The target is an anaerobic benzoate catabolism transcriptional regulator from Hyphomicrobiales, or possibly one domain of it. Its site is a helical surface where aromatic side chains lie among polar and charged ones.

Target sequence: MTPLGAKIRELRAKRDVSLKEMAAALSVSSAYLSALEHGKRGKPTWFLVQRIITYFNVIWDEAEEIQRLAELSDPRITIDTAGMHPKATELANQLSIKISVLSEDSLAALLHQLRVSAAKDDV

Starting minibinder, 68 residues: SLSPEGQEFLEELRRLIEKHRGEIRSEDDLETLFMAAYRWYMKKYGKKPTEEAVRAGREIQKEEAAKQ

The two are predicted to dock like this:
């Protein structure tokens, strides 16, 4: 499941909207929407994300969150570290090897540390 | 009369309509693009477009709907 997929499921549950109803409203197949929610499709197009925001008629902060989550919801990514610091290459490879065995708590801790480090090093 | 910022809002709306013209299938899609331009403006300027700019954007939306 992707971050966007989890958010979509939450929004549908709160509004008591079926996957079929949402798919019809967005003019996509139920199969496509189900695959998107479960992380079996790539990142949705920019336009589809805008349709989702409009469909749920969400407030500004939630619209920003949906857009951010969509950007983070490509389940197949490539990190090209050519020309970067050797520790960037090591980090990317270690993450690739180990990500599947990390607990949810460990993943959350790493995400937090990444956010803190990126803000601090912005000079 | 529109401020330079209001003109930018209209330019962004027209840009989105042109860029996505082949994907516009309904008035709902035009509304989707209007709201995307609205959110773009709010992110850029930290404030809502003026009522005059919004009205001008709604006229663009109406004109494009008549073409569909």
């Amino acid at each position: 499941m992707t971050p966007l997929g989890a958010k979509i499921r939450e929004l549908r549950a709160k509004r008591d909207v079926s996957l079929k109803e949402m798919a019809a409203a967005l003019s996509v197949s139920s199969a496509y929407l189900s695959a998107l929610e479960h992380g079996k499709r790539g990142k949705p197009t920019w336009f589809l994300v805008q349709r989702i925001i409009t469909y749920f008629n969400v407030i500004w902060d939630e619209a920003e969150e949906i857009q951010r989550l969509a950007e983070l919801s490509d389940p197949r990514i490539t990190i090209d570290t050519a020309g970067m610091h050797p520790k960037a290459t090591e980090l990317a490879n270690q993450l690739s090897i180990k990500i599947s065995v990390l607990s949810e708590d460990s993943l959350a801790a790493l995400l937090h540390q990444l956010r803190v480090s990126a803000a601090k090093d912005d000079v | 009369s529109l401020s330079p910022e209001g003109q930018e809002f209209l330019e962004e709306l027209r840009r989105l309509i042109e860029k996505h013209r082949g994907e516009i299938r309904s008035e709902d899609d035009l509304e989707t693009l209007f709201m995307a331009a609205y959110r773009w403006y709010m992110k850029k300027y930290g404030k809502k477009p003026t009522e005059e700019a919004v009205r001008a954007g709604r006229e663009i939306q109406k004109e494009e709907a008549a073409k569909q």

Every structure and binding outcome here is a computational prediction, and none has been measured.

From the binder's first helix, L16 and H20 rest against target W46, and E23 against target F47. In the following loop, binder R25 lies near the like-charged target R51. The second helix supplies the rest, from binder D29, paired with target R51, to binder K43, paired with target E64. Each round makes substitutions in the parent sequence, meaning the best design so far.

Does R39→I + K43→Y compromise recognition of the target? Yes, predicted recognition is severely compromised. On the binder's second helix, R39 hydrogen-bonds to target Q50 and lies against target I53 and W60, while K43 forms a salt bridge with target E64. The variant cannot be placed reliably on the target. Isoleucine has no side-chain donor and tyrosine no positive charge, so lost polar pairing is a plausible cause.

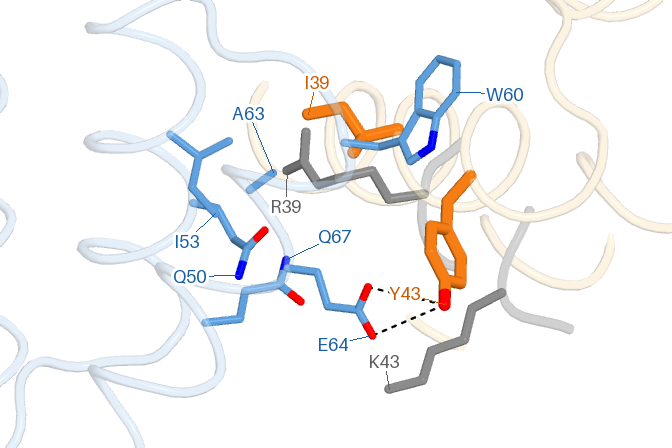
R39→I + K43→Y near target Q50, I53, W60 and E64, with old side chains gray, new ones orange and target residues blue. These views use one predicted model apiece and draw its polar contacts as dashes; the description keeps to bonds found in a majority of the models.

Which tag fits H20→L + T32→S: better, worse or tie? Worse, by a wide predicted margin. Binder H20 touches target W46, and binder T32, on the second helix, sits among target F47, Q50 and R51. No dependable complex emerges for the variant. Losing the histidine ring or the threonine methyl could loosen the fit, but the two effects cannot be separated.

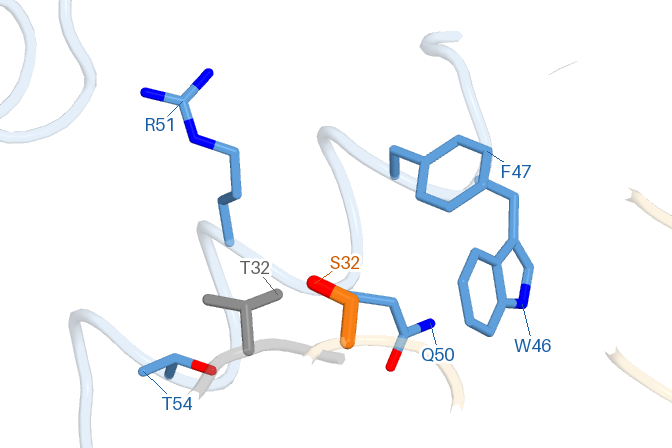
T32→S beside target F47, Q50 and R51.

Suppose L16→M + R39→N were introduced. What would happen to binding? It is predicted to weaken. Binder M16 still meets target W46, as leucine does. Binder N39 hydrogen-bonds to the backbone of target W60, but gives up arginine's bond to Q50 and its packing against I53 and W60. Asparagine is probably too short to span that patch.

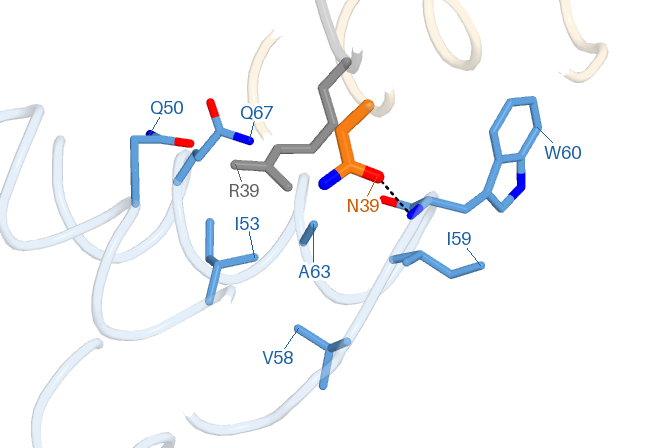
R39→N among target Q50, I53 and W60.

Verdict on D29→N + L33→S? Strongly detrimental, as modelled. In the parent's second helix, D29 touches target F47 and forms a salt bridge with target R51, while L33 covers target W46 and F47. The variant's placement is uncertain. Asparagine removes the charge and serine most of the nonpolar surface, either of which could undermine this part of the interface.

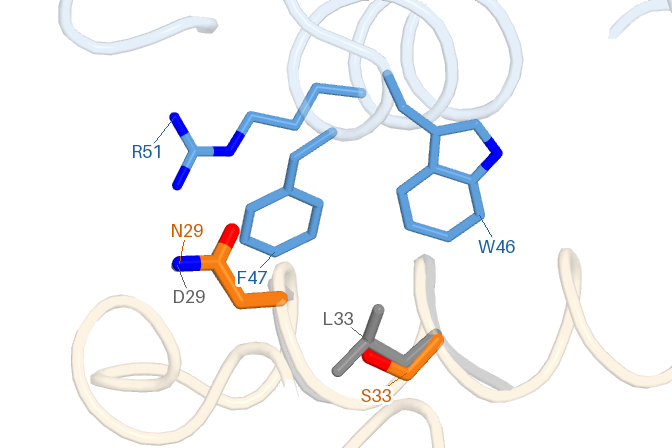
D29→N + L33→S laid onto the parent's pose, with target W46, F47 and R51.

Does H20→I + R25→L compromise recognition? Yes, computed recognition declines. Binder position 20 shifts from target W46 to F47, and L25 removes the positive charge near target R51 without making a lasting contact. Elsewhere, binder T32 gains a hydrogen bond to target T54, while binder E23 loses target F47. The lost packing may outweigh any relief from repulsion.

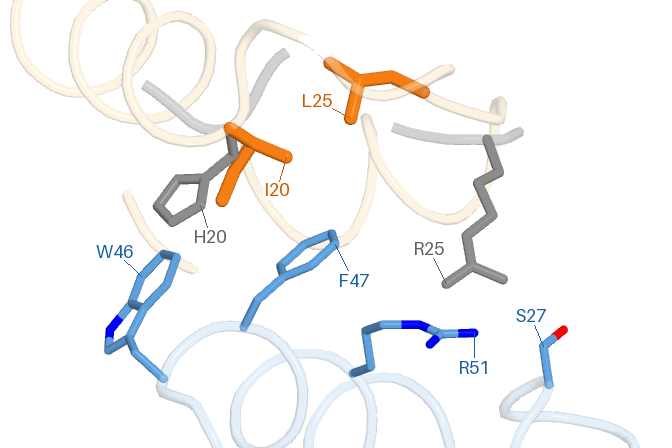
H20→I + R25→L near target W46, F47 and R51.

Is R39→A + K43→L better, worse or a tie? Far worse in the prediction, with no trustworthy binding arrangement. Alanine cannot reproduce the reach of binder R39 across target Q50, I53 and W60, and leucine cannot pair with target E64 as lysine does. Both new residues generally suit helices, so missing interactions seem a likelier cause than a disrupted helix.

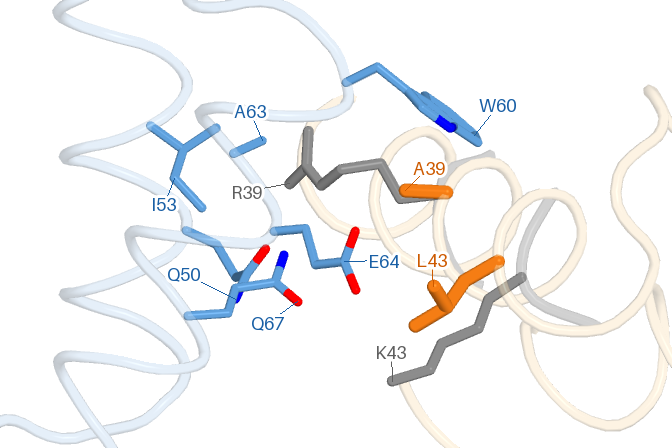
R39→A + K43→L facing target Q50, I53, W60 and E64.

Suppose the binder carried E23→D + R25→L. How would binding respond? It is expected to weaken sharply. Aspartate shortens the binder side chain that leans on target F47, and leucine removes the loop's charge near target R51. The model finds no convincing placement, leaving the cause open, but removing an apparent repulsion again fails to deliver a net gain.

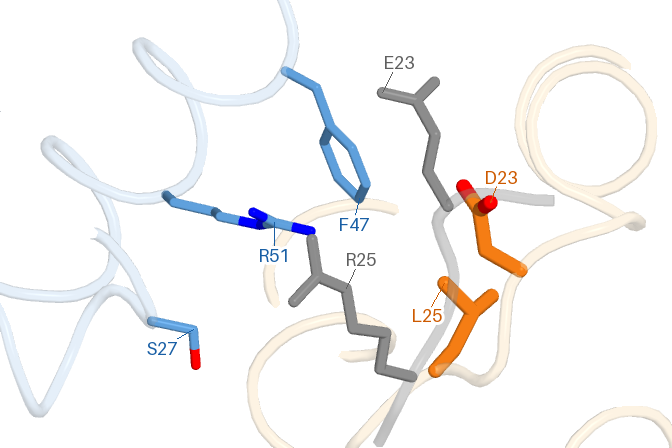
E23→D + R25→L overlaid on the parent's pose, with target S27, F47 and R51.

Verdict on R39→M + K43→R? Heavily detrimental to predicted binding. The chemistry looks mild, since methionine is long and arginine keeps a positive charge for target E64, yet no reliable complex results. Methionine cannot donate the hydrogen bond that binder R39 gives target Q50, which may matter, although arginine could also fit poorly in place of lysine.

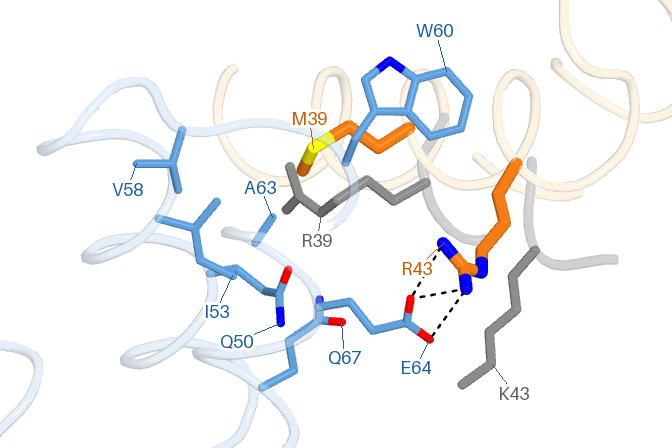
R39→M + K43→R beside target Q50, I53, W60 and E64.

Does E23→D + A36→K compromise recognition? Yes, modelled recognition falls steeply. Binder A36, midway along the second helix, fits against target W46 and Q50 with only a methyl group. A long, charged lysine may crowd that spot, while aspartate has less reach toward target F47. Without a credible structure of the complex, both ideas remain inferences.

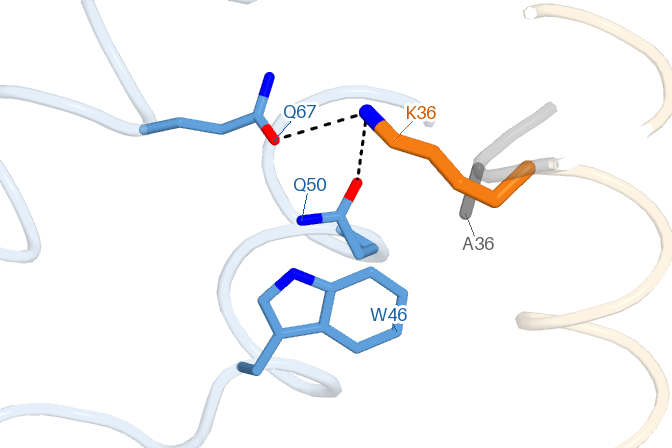
A36→K next to target W46, Q50 and Q67.

Better, worse or tie for R25→S + K43→F? Much worse, by computation, and the binder has no well-defined position. Serine takes away the loop charge near target R51, and phenylalanine takes away the partner of target E64. An aromatic ring might seem a good neighbour for target W60, but nothing here suggests that it makes up for the salt bridge.

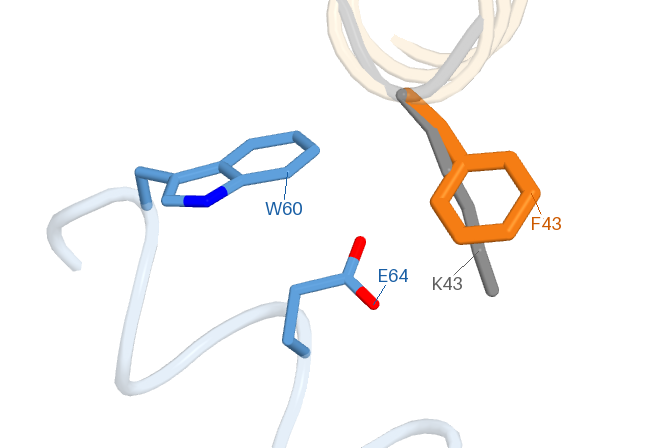
K43→F laid onto the parent's pose, with target W60 and E64.

What would happen to binding if R39→M + M42→I were introduced? The prediction is a large drop. Both second-helix residues lie against target W60 in the parent, and R39 also engages target Q50 and I53. The variant yields no dependable contacts to inspect. Loss of arginine's hydrogen bond may contribute, as may the shorter, branched shape of isoleucine.

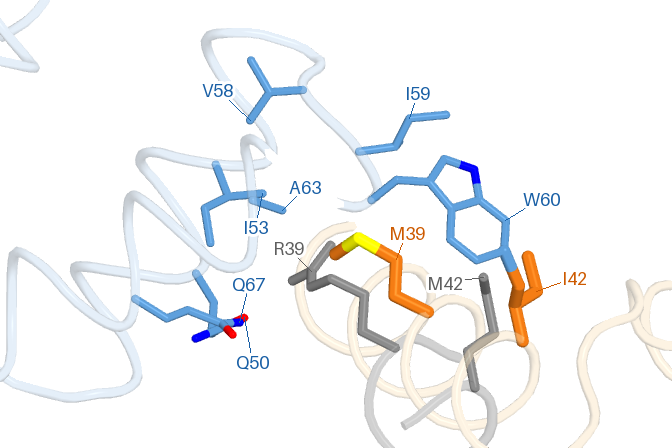
R39→M + M42→I around target Q50, I53 and W60.

Verdict on R25→K + T32→L? Detrimental, according to the model. Binder K25 makes no persistent contact, and L32 keeps threonine's neighbours, target F47, Q50 and R51. However, binder D29 loses its salt bridge to target R51, and binder A36 loses touch with target Q50. The bulkier leucine may hold the second helix slightly out of place.

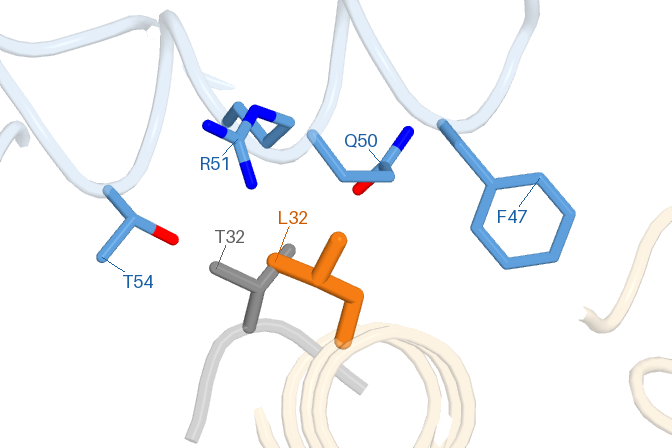
T32→L among target F47, Q50, R51 and T54.

Does R25→Y + K43→L compromise recognition? Yes, predicted recognition suffers greatly. The binder trades two positive charges, one near target R51 and one paired with target E64, for neutral side chains, and can no longer be positioned with confidence. Losing the lysine is a reasonable suspect, though the loop tyrosine may share the blame. The starting design remains the parent sequence.

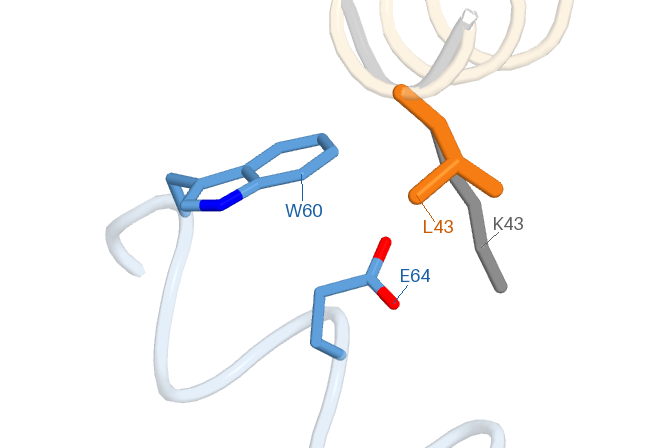
K43→L superimposed on the parent's pose, beside target W60 and E64.

Which tag suits L16→Y + M42→R: better, worse or tie? Better, as predicted. Binder Y16 keeps the contact with target W46, and binder R42 keeps the one with target W60. Binder T32 also gains a hydrogen bond to target T54. Tyrosine's ring and arginine's flat, charged tip can both sit favorably against tryptophan, which may explain the gain, though neither can be credited alone. Both substitutions enter the parent sequence.

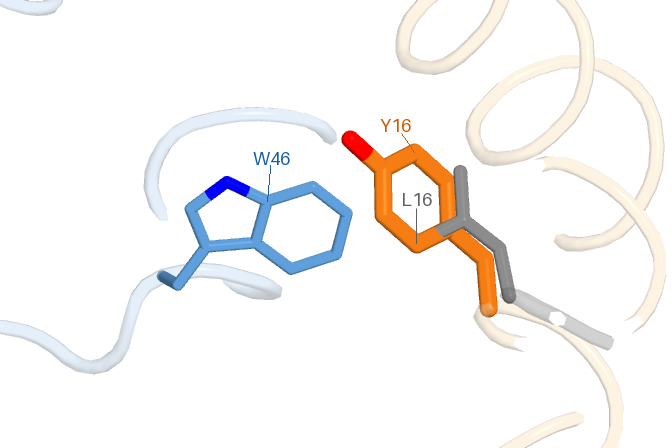
L16→Y against target W46.

Suppose E23→A + R39→Y were added to this new parent. What would happen to binding? It is predicted to weaken greatly. Binder A23 still touches target F47. Binder Y39 keeps target I53 and W60 and adds A63, but the hydrogen bond to target Q50 disappears. Packing alone seems unable to replace arginine, although the lost glutamate may also matter.

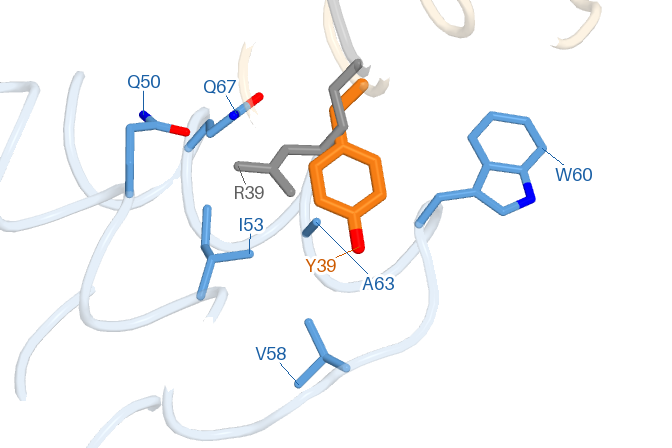
R39→Y with target Q50, I53, W60 and A63.

Verdict on A36→R + R39→Y? Severely detrimental in the model, which offers no reliable bound structure. Arginine puts a large side chain where binder A36 nestles against target W46 and Q50, and tyrosine again replaces the arginine that bonds to Q50. Crowding and lost hydrogen bonding could both be at work.

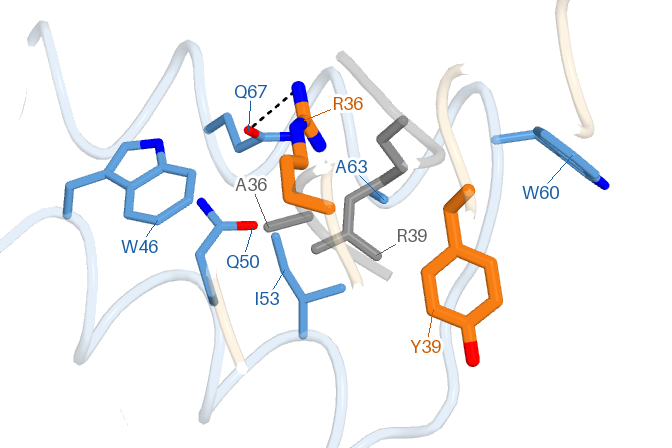
A36→R + R39→Y near target W46, Q50, I53 and W60.

Does E23→D + K43→E compromise recognition? Yes, recognition is predicted to suffer. Binder D23 retains target F47. In the current parent, K43 rests on target W60 as well as pairing with target E64, whereas E43 gives up both interactions and brings a like charge near E64. Binder R39 also loses target I53. The charge reversal plausibly unsettles this end of the helix.

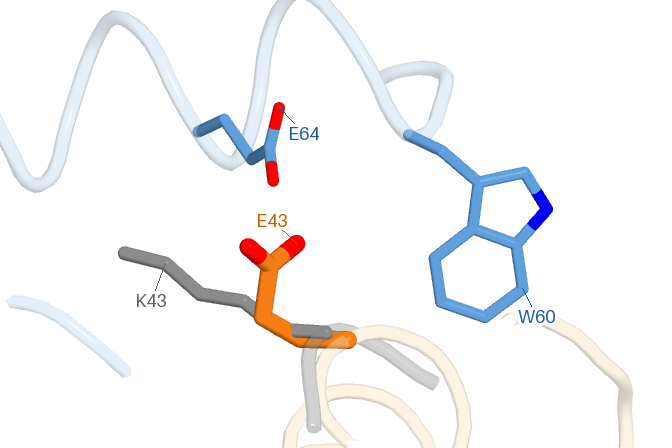
K43→E beside target W60 and E64.

Is E23→D + K43→L better, worse or a tie? Worse, and the computed loss is large. Binder D23 again touches target F47, while L43 only grazes target W60 and cannot form the salt bridge to E64. This variant differs from the preceding one only at position 43, and the contacts do not explain why neutral leucine fares worse than glutamate.

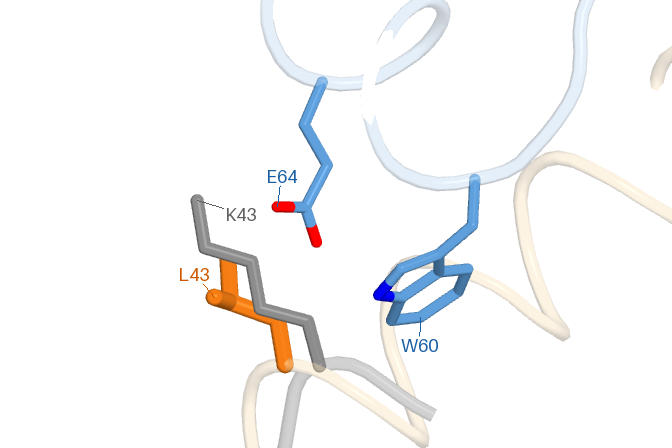
K43→L facing target W60 and E64.

Suppose D28→F + T32→A were introduced. What would happen to binding? It is predicted to improve. Binder D28, early in the second helix, has no stable contact, but F28 lies against target L26, R51, T54 and Y55. Binder A32 stays against target Q50 and R51 while giving up threonine's hydrogen bond to T54. The ring probably buries additional surface, and alanine may leave it room, but neither is tested alone. Both substitutions are kept.

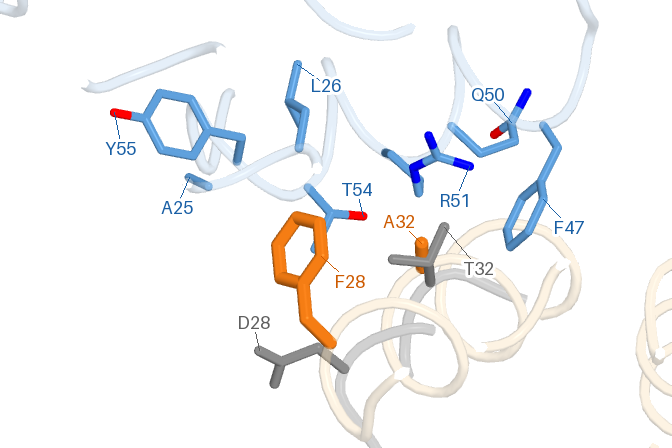
D28→F + T32→A among target L26, Q50, R51, T54 and Y55.

The best design overall carries L16→Y + D28→F + T32→A + M42→R. It is predicted to bind far better than the starting design, and its interface is modelled with confidence.

Final sequence: SLSPEGQEFLEELRRYIEKHRGEIRSEFDLEALFMAAYRWYRKKYGKKPTEEAVRAGREIQKEEAAKQ

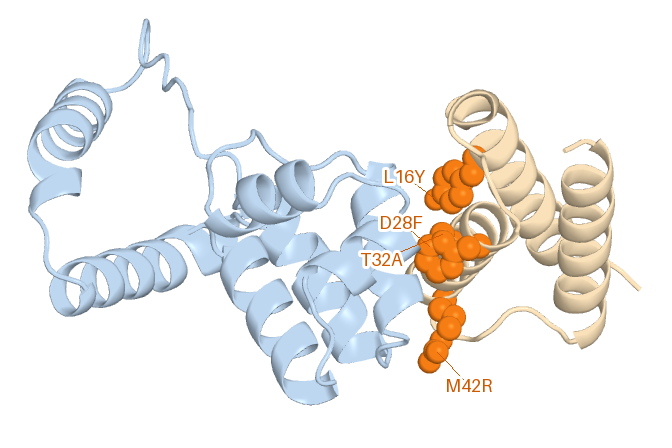
The whole final complex, with the target pale blue, the binder pale orange and the side chains that differ from the start as orange spheres.

The predictions favor a binder that covers the target's aromatic residues while matching the polar groups between them. Binder Y16, H20, E23 and L33 supply rings and carbon chains around target W46 and F47, and binder R42 lays a long side chain on target W60. An aromatic residue at binder position 28 extends the interface to target L26 and Y55, accompanied by small alanines at 32 and 36, both against target Q50. The favored polar partners are binder D29 for target R51, binder R39 for target Q50, and binder K43 for target E64.

The predictions disfavor long, charged residues at binder position 36, stripping the charge and bulk from 29 and 33 together, and every tested replacement of binder R39 or K43. Variants that alter binder H20, E23 or R25 also all fall behind, even though R25 sits near a like charge. Because the substitutions come in pairs, these preferences are firmer for the combinations than for any single residue.